# Substitutions in a nanobody against an RNA methyltransferase

The target is an RNA methyltransferase from Bacteroidota, possibly a single domain of it: MAYNENTVQRIRGFLQHTGMDFYEKEMFRGICFMVDDKMCCAAHIDKASGANYLLCRIGDEAYAGALEKDYVIPMEFTGKSMKGYVYVIEDGFRSAKDLAYWLQLCVDFNPFAKRSKRK

The starting binder is a nanobody: QVQLVESGGGLVQAGDSLRLSCAASGRGFSRLALGWFRQAPGKERERVASIEPSDGSTDYADSVKGRFTISRDNAKRTLYLQMNTLKPEDTAVYYCAAEEPLYYLYWGQGTQVTVSS

Predicted complex (target, then binder):
């Protein structure tokens, strides 16, 4: 399993409740939630550990503060941190209140996110 | 950029095997998660199998576990899908794909697999 189905349903419910226009995109590494054709957040299971992660695109302003939390991991690609992106381990989003905190940061950043060109 | 070209599809009988190949060109092949999606007529596209670039770990859809095997050969820049014990339900267009970090897939053009009873 590349993602936890319960996590996907919790994210979907949040975005629907806020009235956001979004769609879901299945990837090899999980389910990506797209808002305004930009990645907002994703559900991801780490294959090595089996850990259930929430991937959050929160932008540079929130990034440093988010990394101070014990349950937050920087997202890395080829050994380099991807600024503005964090993984939250399940303890960091287990409650409805904690999940809403992270998802609201993603939603708040999304209008400022750079759009990727399709290839 | 990565370009992907599938081959090996065809018409087979239930119980047969097929091996799909995906030839890749362009930069970054060894750093991308690779895999296969399929789309049957009238159905949504579904993930079939994937293989990670770093440790080669694999993942399979429940419907193909134990029957399909994904593998990659970085020297040949080729991804494979060995499909054993094929069923009519496996009939679909099979797409090779490569995942960029965060949210983009590069797609091949697809190869048709048809499994008759």
């Amino acid at each position: 399993m590349a993602y936890n189905e319960n996590t996907v349903q919790r994210i979907r419910g949040f975005l629907q409740h806020t009235g956001m226009d979004f769609y879901e995109k299945e990837m090899f590494r999980g389910i990506c939630f797209m808002v305004d054709d930009k990645m907002c957040c994703a559900a991801h299971i780490d294959k090595a550990s089996g850990a259930n992660y929430l991937l959050c695109r929160i932008g540079d302003e929130a990034y440093a503060g988010a990394l101070e939390k014990d349950y937050v991991i920087p997202m890395e690609f080829t050994g380099k941190s991807m600024k503005g992106y964090v993984y939250v381990i399940e303890d960091g989003f287990r409650s409805a209140k904690d999940l809403a905190y992270w998802l609201q940061l993603c939603v708040d950043f999304n209008p400022f996110a750079k759009r990727s060109k399709r290839k | 950029q990565v370009q992907l070209v599938e081959s090996g599809g065809g018409l087979v009988q239930a119980g047969d095997s097929l091996r799909l190949s995906c030839a890749a060109s362009g930069r970054g092949f060894s750093r991308l998660a690779l895999g296969w999606f399929r789309q049957a007529p009238g159905k949504e596209r579904e993930r079939v199998a994937s293989i990670e670039p770093s440790d080669g770990s694999t993942d399979y859809a429940d419907s193909v576990k134990g029957r399909f095997t994904i593998s990659r050969d970085n020297a040949k820049r080729t991804l494979y899908l060995q499909m054993n014990t094929l069923k009519p339900e496996d009939t679909a267009v099979y797409y090779c794909a490569a995942e960029e970090p965060l949210y983009y897939l590069y797609w091949g053009q697809g190869t048709q697999v048809t499994v008759s009873s």

Residues are numbered sequentially along each chain, without an antibody numbering scheme. The site centers on the target's Glu26, Met27, Phe28 and Arg29, where a strand runs into a loop. The binder gathers Phe37, Arg47, Ser50, Ala97, Glu99 and Leu105 around the Phe28 ring, while its Glu52 and Glu99 form salt bridges with Arg29. Its CDR3 loop also reaches the target's Phe77, Tyr85 and, near the C-terminus, Ser116.

All structures and changes in binding here are computed, and none is confirmed by measurement. Each variant is made from and compared with the reference, the best design up to that point.

## S57G/Y104K

True or false: relative to the reference, S57G/Y104K would favor binding. False; it is predicted to disfavor binding, so the reference stays.

The binder's Ser57 in CDR2 only grazes the target's Lys47, and its Tyr104 in CDR3 rests on the target's Ser116. The variant has no reliable pose. Lysine may be repelled by the target's basic tail, Lys117 to Lys119, though glycine could also loosen CDR2.

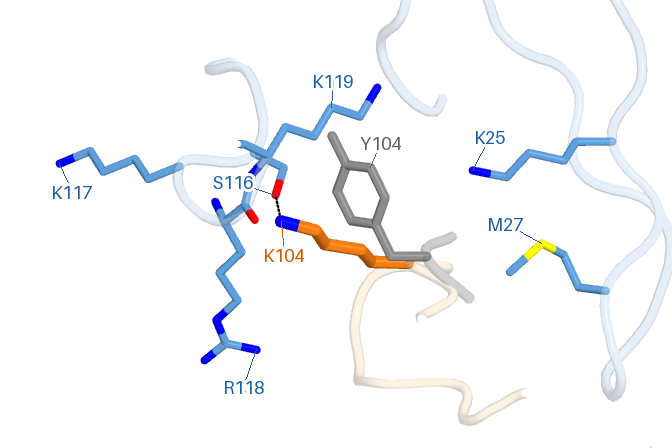
Y104K beside the target's Ser116 to Lys119, with the old side chain gray, the new one orange and target residues blue. These views use one predicted model apiece and draw its polar contacts as dashes; the text goes by what most predictions agree on, which may be fewer bonds.

## S50D/L105F

Does the S50D/L105F variant bind less or more avidly than the reference? About equally, the prediction says, and neither substitution is retained.

Asp50 in CDR2 keeps serine's contact with the target's Phe28 and adds a salt bridge to its Lys47. Phe105 in CDR3 lies against the target's Met27 and Phe28, as leucine does. The cost of stripping water from the new charge may offset the salt bridge.

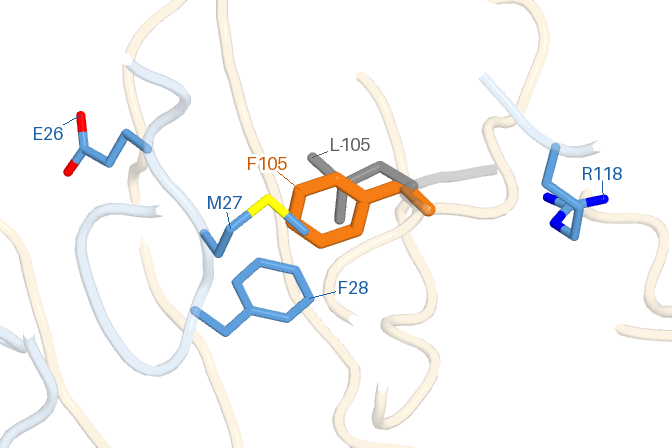
L105F with the target's Glu26, Met27, Phe28 and Arg118.

## A33I/L102F

Would the A33I/L102F variant outcompete the reference for the target? Yes, it is predicted to, and it becomes the reference.

In CDR1, Ala33 hardly reaches the target's Phe28 and Arg29, whereas Ile33 presses against both and against Phe77. In CDR3, Leu102 lies on the target's Met82 and Tyr85, but Phe102 settles among Arg29, Gly30, Cys32, Ala42, His44, Leu55 and Met75. Filling this largely nonpolar pocket and the gap beside Phe28 probably outweighs losses elsewhere, including the salt bridge from the binder's Glu99. The two substitutions share the credit.

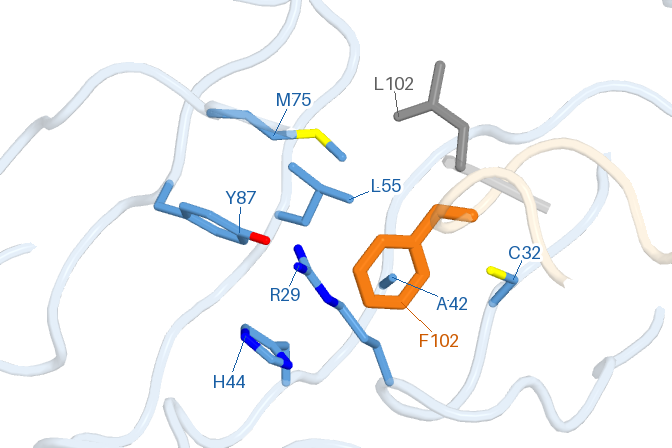
L102F among the target's Arg29, Cys32, Ala42, His44, Leu55 and Met75.

## Y103T/Y104W

Y103T/Y104W: keep or toss, binding-wise? Either would do, since predicted binding is about the same. The reference stays.

Tyr103 leans on the target's Ser116, while Thr103 makes a backbone hydrogen bond to it. Trp104 touches the target's Ser116 and Lys117 instead of Arg118, where tyrosine sits. This edge of CDR3 seems to trade one set of tail contacts for an equivalent one.

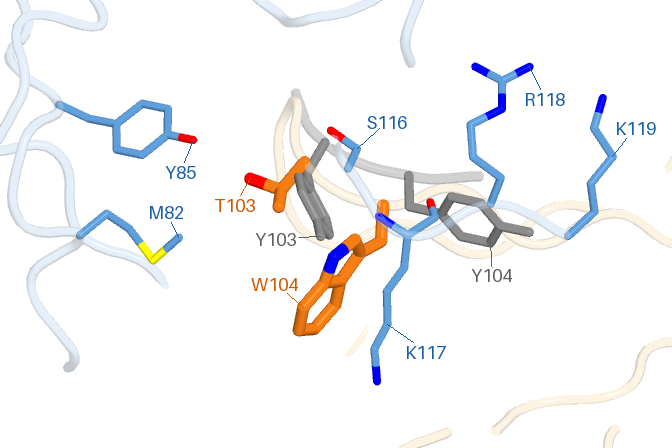
Y103T/Y104W near the target's Tyr85 and Ser116 to Lys119.

## D59S/L105V

Does the D59S/L105V variant represent an improvement in binding? No; modelled binding is neither better nor worse, and the reference stands.

Ser59 in CDR2 still touches the target's Lys47 but gives up aspartate's salt bridge. The shorter Val105 loses leucine's packing on the target's Met27 and Phe28. Either these contacts matter little, or gains such as the binder's Phe102 reaching Met27 compensate.

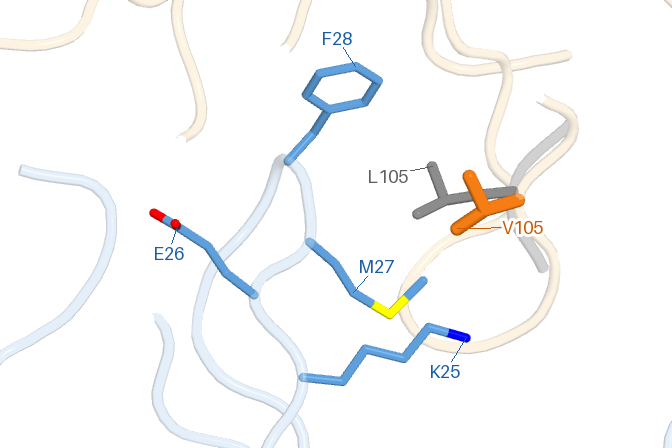
L105V with the target's Lys25 to Phe28.

## S50T/E100R

True or false: S50T/E100R would favor binding over the reference. False; it is predicted to disfavor binding strongly, and both are dropped.

The binder's Ser50 adjoins the target's Phe28, and its Glu100 in CDR3 just brushes Met27. No dependable pose emerges afterward. Threonine's branch might crowd Phe28, or the charge reversal might suit this lysine- and arginine-rich site poorly.

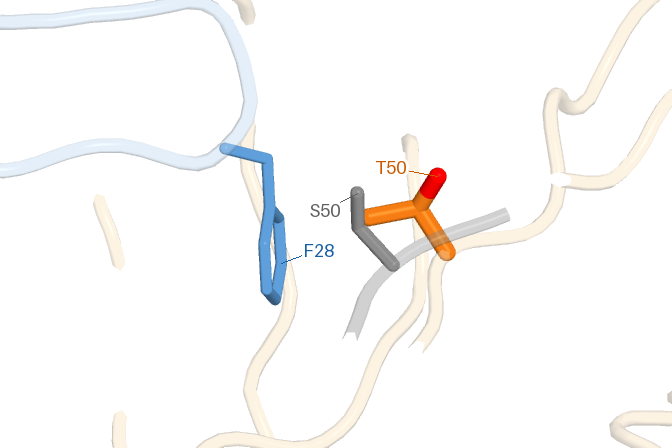
S50T beside the target's Phe28.

## A97F/L105W

Does the A97F/L105W variant bind less or more avidly than the reference? Less avidly, by the prediction, so it is set aside.

Phe97, at the base of CDR3, adds the target's Met27 to alanine's contact with Phe28. Trp105 leaves Phe28 and spreads over the target's Lys25, Met27, Met34, Ser116 and Arg118, with a backbone hydrogen bond to Lys117. Meanwhile, the binder's Phe102 loses the target's His44. The added bulk may shift CDR3 from its best seat, so more contact need not mean a better fit.

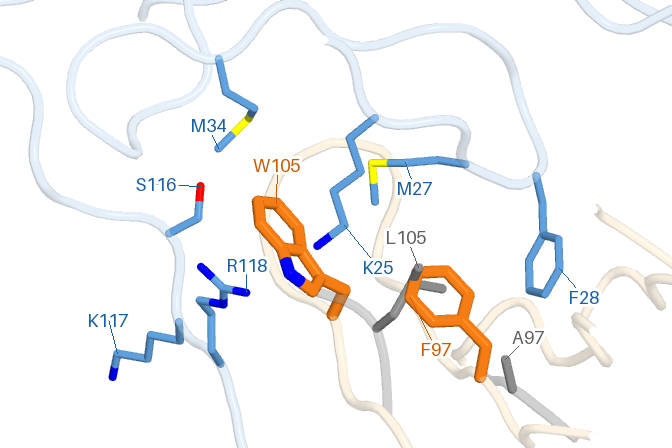
A97F/L105W with the target's Lys25, Met27, Phe28, Met34 and Ser116 to Arg118.

## R31Q/Y103E

Would the R31Q/Y103E variant outcompete the reference? Yes, plausibly it would, according to the prediction, and it is the new reference.

Gln31 in CDR1, like the arginine before it, only skims the target's Phe77 and Thr78. Glu103 exchanges tyrosine's packing on the target's Ser116 for a hydrogen bond to Tyr85, and the binder's Tyr104 gains one to the target's Lys119 backbone. Both substitutions make the binder more negative, which may suit the basic site, but their effects cannot be separated.

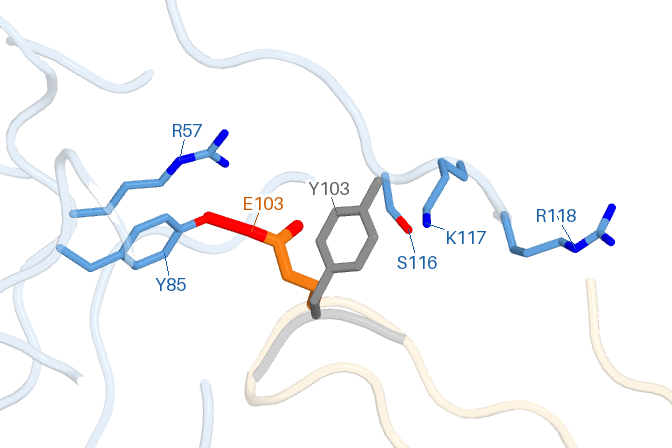
Y103E with the target's Arg57, Tyr85 and Ser116 to Arg118.

## G35N/L105I

G35N/L105I: keep or toss, binding-wise? Toss; predicted binding worsens sharply.

The binder's Gly35 in CDR1 sits at the fringe of the target's Phe28, and its Leu105 covers Met27 and Phe28. The variant cannot be placed with confidence. Since position 105 accepts phenylalanine and valine in earlier pairs, the likelier cause is Asn35 intruding on space the ring needs.

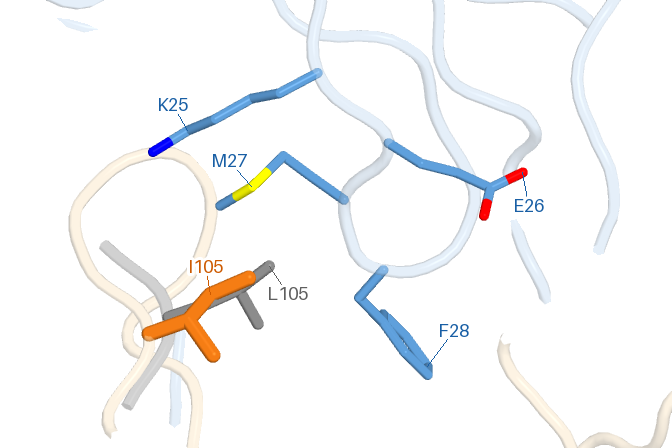
L105I beside the target's Lys25 to Phe28.

## E99Y

Does the E99Y variant represent an improvement in binding? No, it is predicted to be a large regression and is discarded.

Glu99 in CDR3 lies along the target's Met27 and Phe28 and hydrogen-bonds to the Phe28 backbone. With tyrosine there is no credible pose. This lone substitution shows that the position matters, probably because a bulky ring cannot reproduce glutamate's close polar fit.

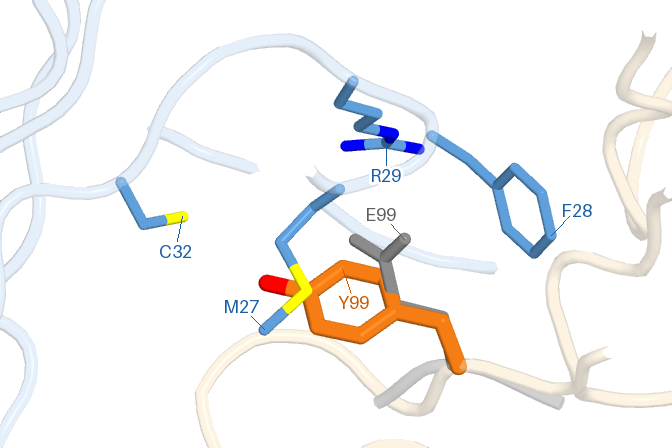
E99Y with the target's Met27, Phe28, Arg29 and Cys32.

## Y104T

True or false: relative to the reference, Y104T would favor binding. True, the prediction indicates, and the variant takes over as the reference.

Tyr104 lies against the target's Arg118 and Lys119 and bonds to the Lys119 backbone, while Thr104 makes only glancing contacts. Elsewhere, the binder's Arg47 gains packing and a backbone hydrogen bond with the target's Glu26, and its Glu100 reaches the target's Phe77, though its Glu103 loses the bond to Tyr85. Local contacts do not explain the gain; a smaller side chain may let the whole binder seat better.

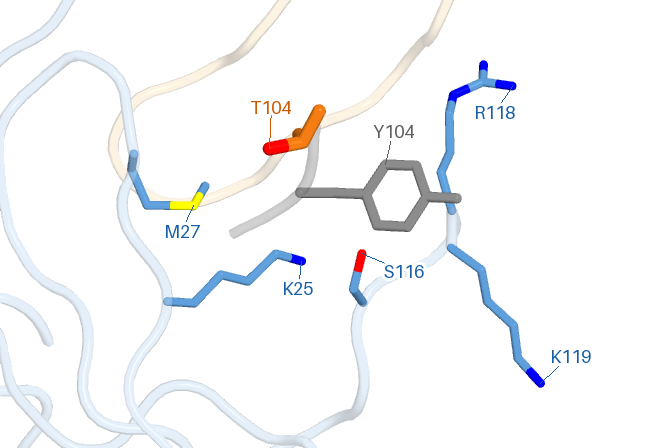
Y104T with the target's Lys25, Met27, Ser116, Arg118 and Lys119.

## L32R/Y106R

Does the L32R/Y106R variant bind less or more avidly than the reference? It is expected to bind far less avidly, and the reference holds.

Position 32 in CDR1 scarcely meets the target's Phe77 with either side chain. Tyr106 in CDR3 packs against and hydrogen-bonds to the target's Arg118, but Arg106 does neither. The binder's Phe102 also loses the target's His44. Lost contacts and added positive charge near a basic tail may both contribute.

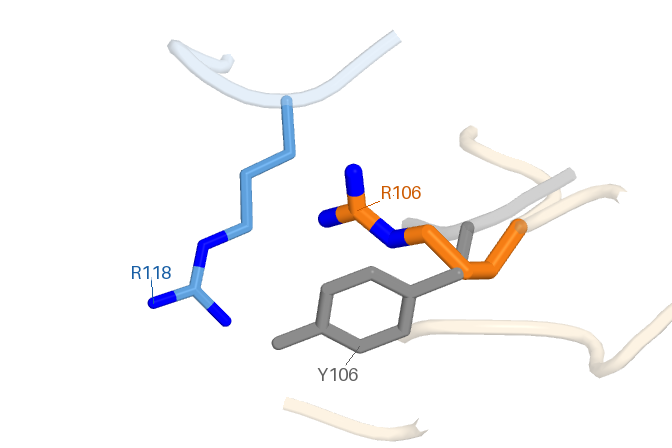
Y106R beside the target's Arg118.

## E99Y/Y106E

Would the E99Y/Y106E variant outcompete the reference? No, it is predicted to lose by a wide margin and goes no further.

The substitutions replace the binder's Glu99, bonded to the target's Phe28 backbone, and its Tyr106, bonded to the target's Arg118. The resulting pose is too uncertain to read. Glu106 could in principle pair with Arg118, but E99Y is already very damaging alone, so little can be learned about position 106.

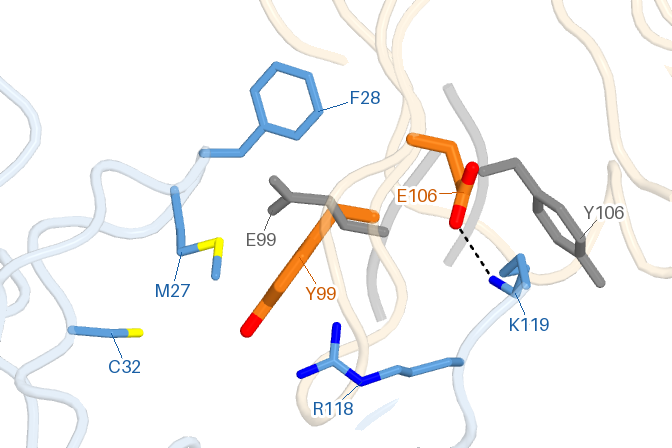
E99Y/Y106E with the target's Met27, Phe28, Cys32, Arg118 and Lys119.

## E99Q/T104K

E99Q/T104K: keep or toss, binding-wise? Toss; computed binding is much worse.

Gln99 preserves glutamate's packing on the target's Met27 and Phe28 and its backbone hydrogen bond. Lys104, unlike threonine, puts a positive charge close to the target's Arg118, and the binder's Phe102 loses the target's Gly30 and His44. Repulsion is a reasonable explanation, consistent with the earlier Lys104 variant, although removing the charge at 99 may also hurt.

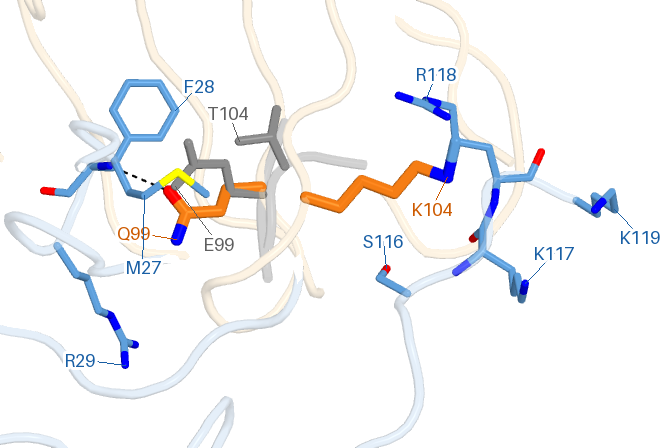
E99Q/T104K with the target's Met27 to Arg29 and Ser116 to Lys119.

## T58S/Y106W

Does the T58S/Y106W variant represent an improvement in binding? No; the two look evenly matched in the prediction, and the reference remains.

Ser58 in CDR2 lacks threonine's backbone hydrogen bond to the target's Lys47. Trp106 gives up tyrosine's hold on the target's Arg118 and lies against Lys119. Neither hydrogen bond appears essential, and either aromatic ring may serve against the tail.

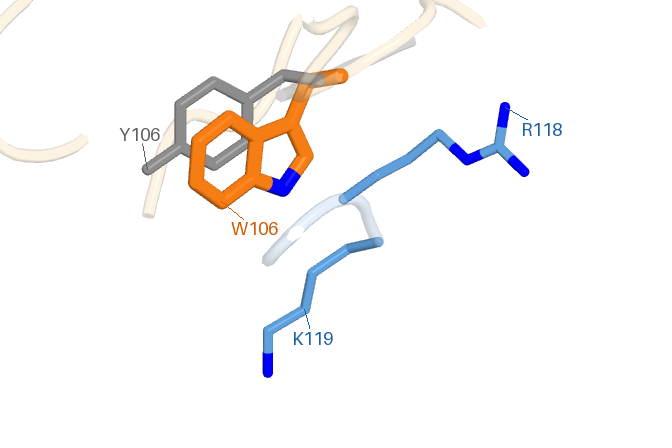
Y106W with the target's Arg118 and Lys119.

## I33A/F102L

True or false: relative to the reference, I33A/F102L would favor binding. False; it is predicted to weaken binding greatly, so Ile33 and Phe102 stay.

Restoring these starting residues undoes isoleucine's packing on the target's Phe28, Arg29 and Phe77, and Leu102 leaves the pocket for the target's Met75, Met82 and Tyr85. The binder's Glu99 regains its salt bridge to Arg29, evidently too little to compensate. This supports the value of the pair without dividing it between them.

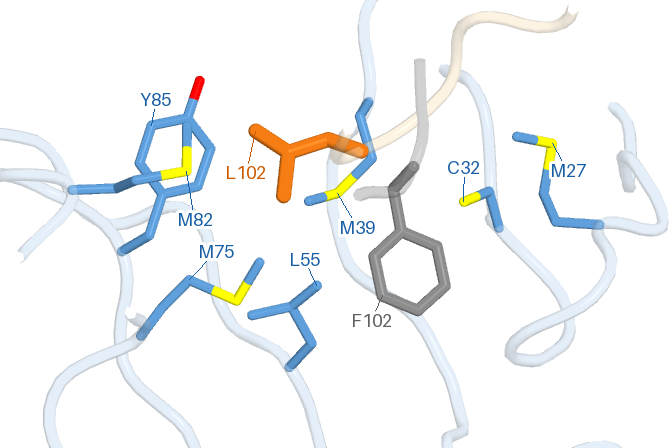
F102L with the target's Met27, Cys32, Leu55, Met75, Met82 and Tyr85.

## What this target wants

The best design carries R31Q/A33I/L102F/Y103E/Y104T. It is predicted to bind far better than the start, with moderate confidence in the modelled interface.

Its sequence is: QVQLVESGGGLVQAGDSLRLSCAASGRGFSQLILGWFRQAPGKERERVASIEPSDGSTDYADSVKGRFTISRDNAKRTLYLQMNTLKPEDTAVYYCAAEEPFETLYWGQGTQVTVSS

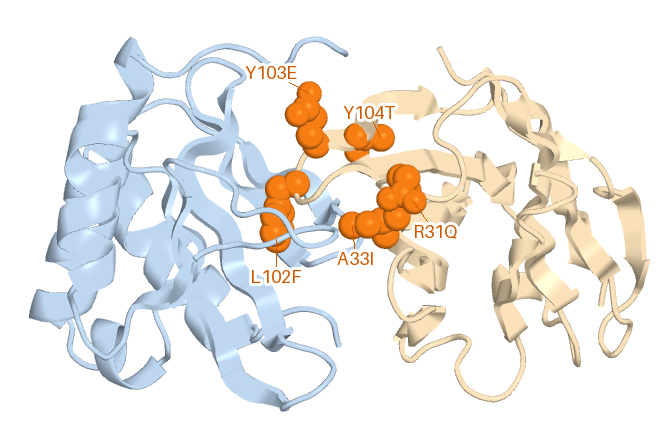
The final complex, with the target pale blue, the binder pale orange and side chains that differ from the start as orange spheres.

The predictions favor a binder that encloses the target's Phe28 and fills the pocket lined by Cys32, Ala42, His44 and Leu55. On the binder, this means a branched hydrophobic residue at 33 together with an aromatic ring at 102. Glu99 holds the target's Phe28 backbone, while the framework's Phe37 and Arg47 cover Glu26 to Phe28 and Glu52 pairs with Arg29.

Toward the target's basic tail, the predictions favor a small, neutral threonine at binder position 104 and accept tyrosine or tryptophan at 106. Glu103 is favored in combination with Gln31. The binder's polar contacts with the target's Lys47 appear optional.

They disfavor tyrosine at 99 and, less certainly, extra bulk at 35 or 97 beside the target's Phe28. Added positive charge is also best avoided: every variant introducing lysine or arginine is predicted to bind worse, although each carries a second substitution.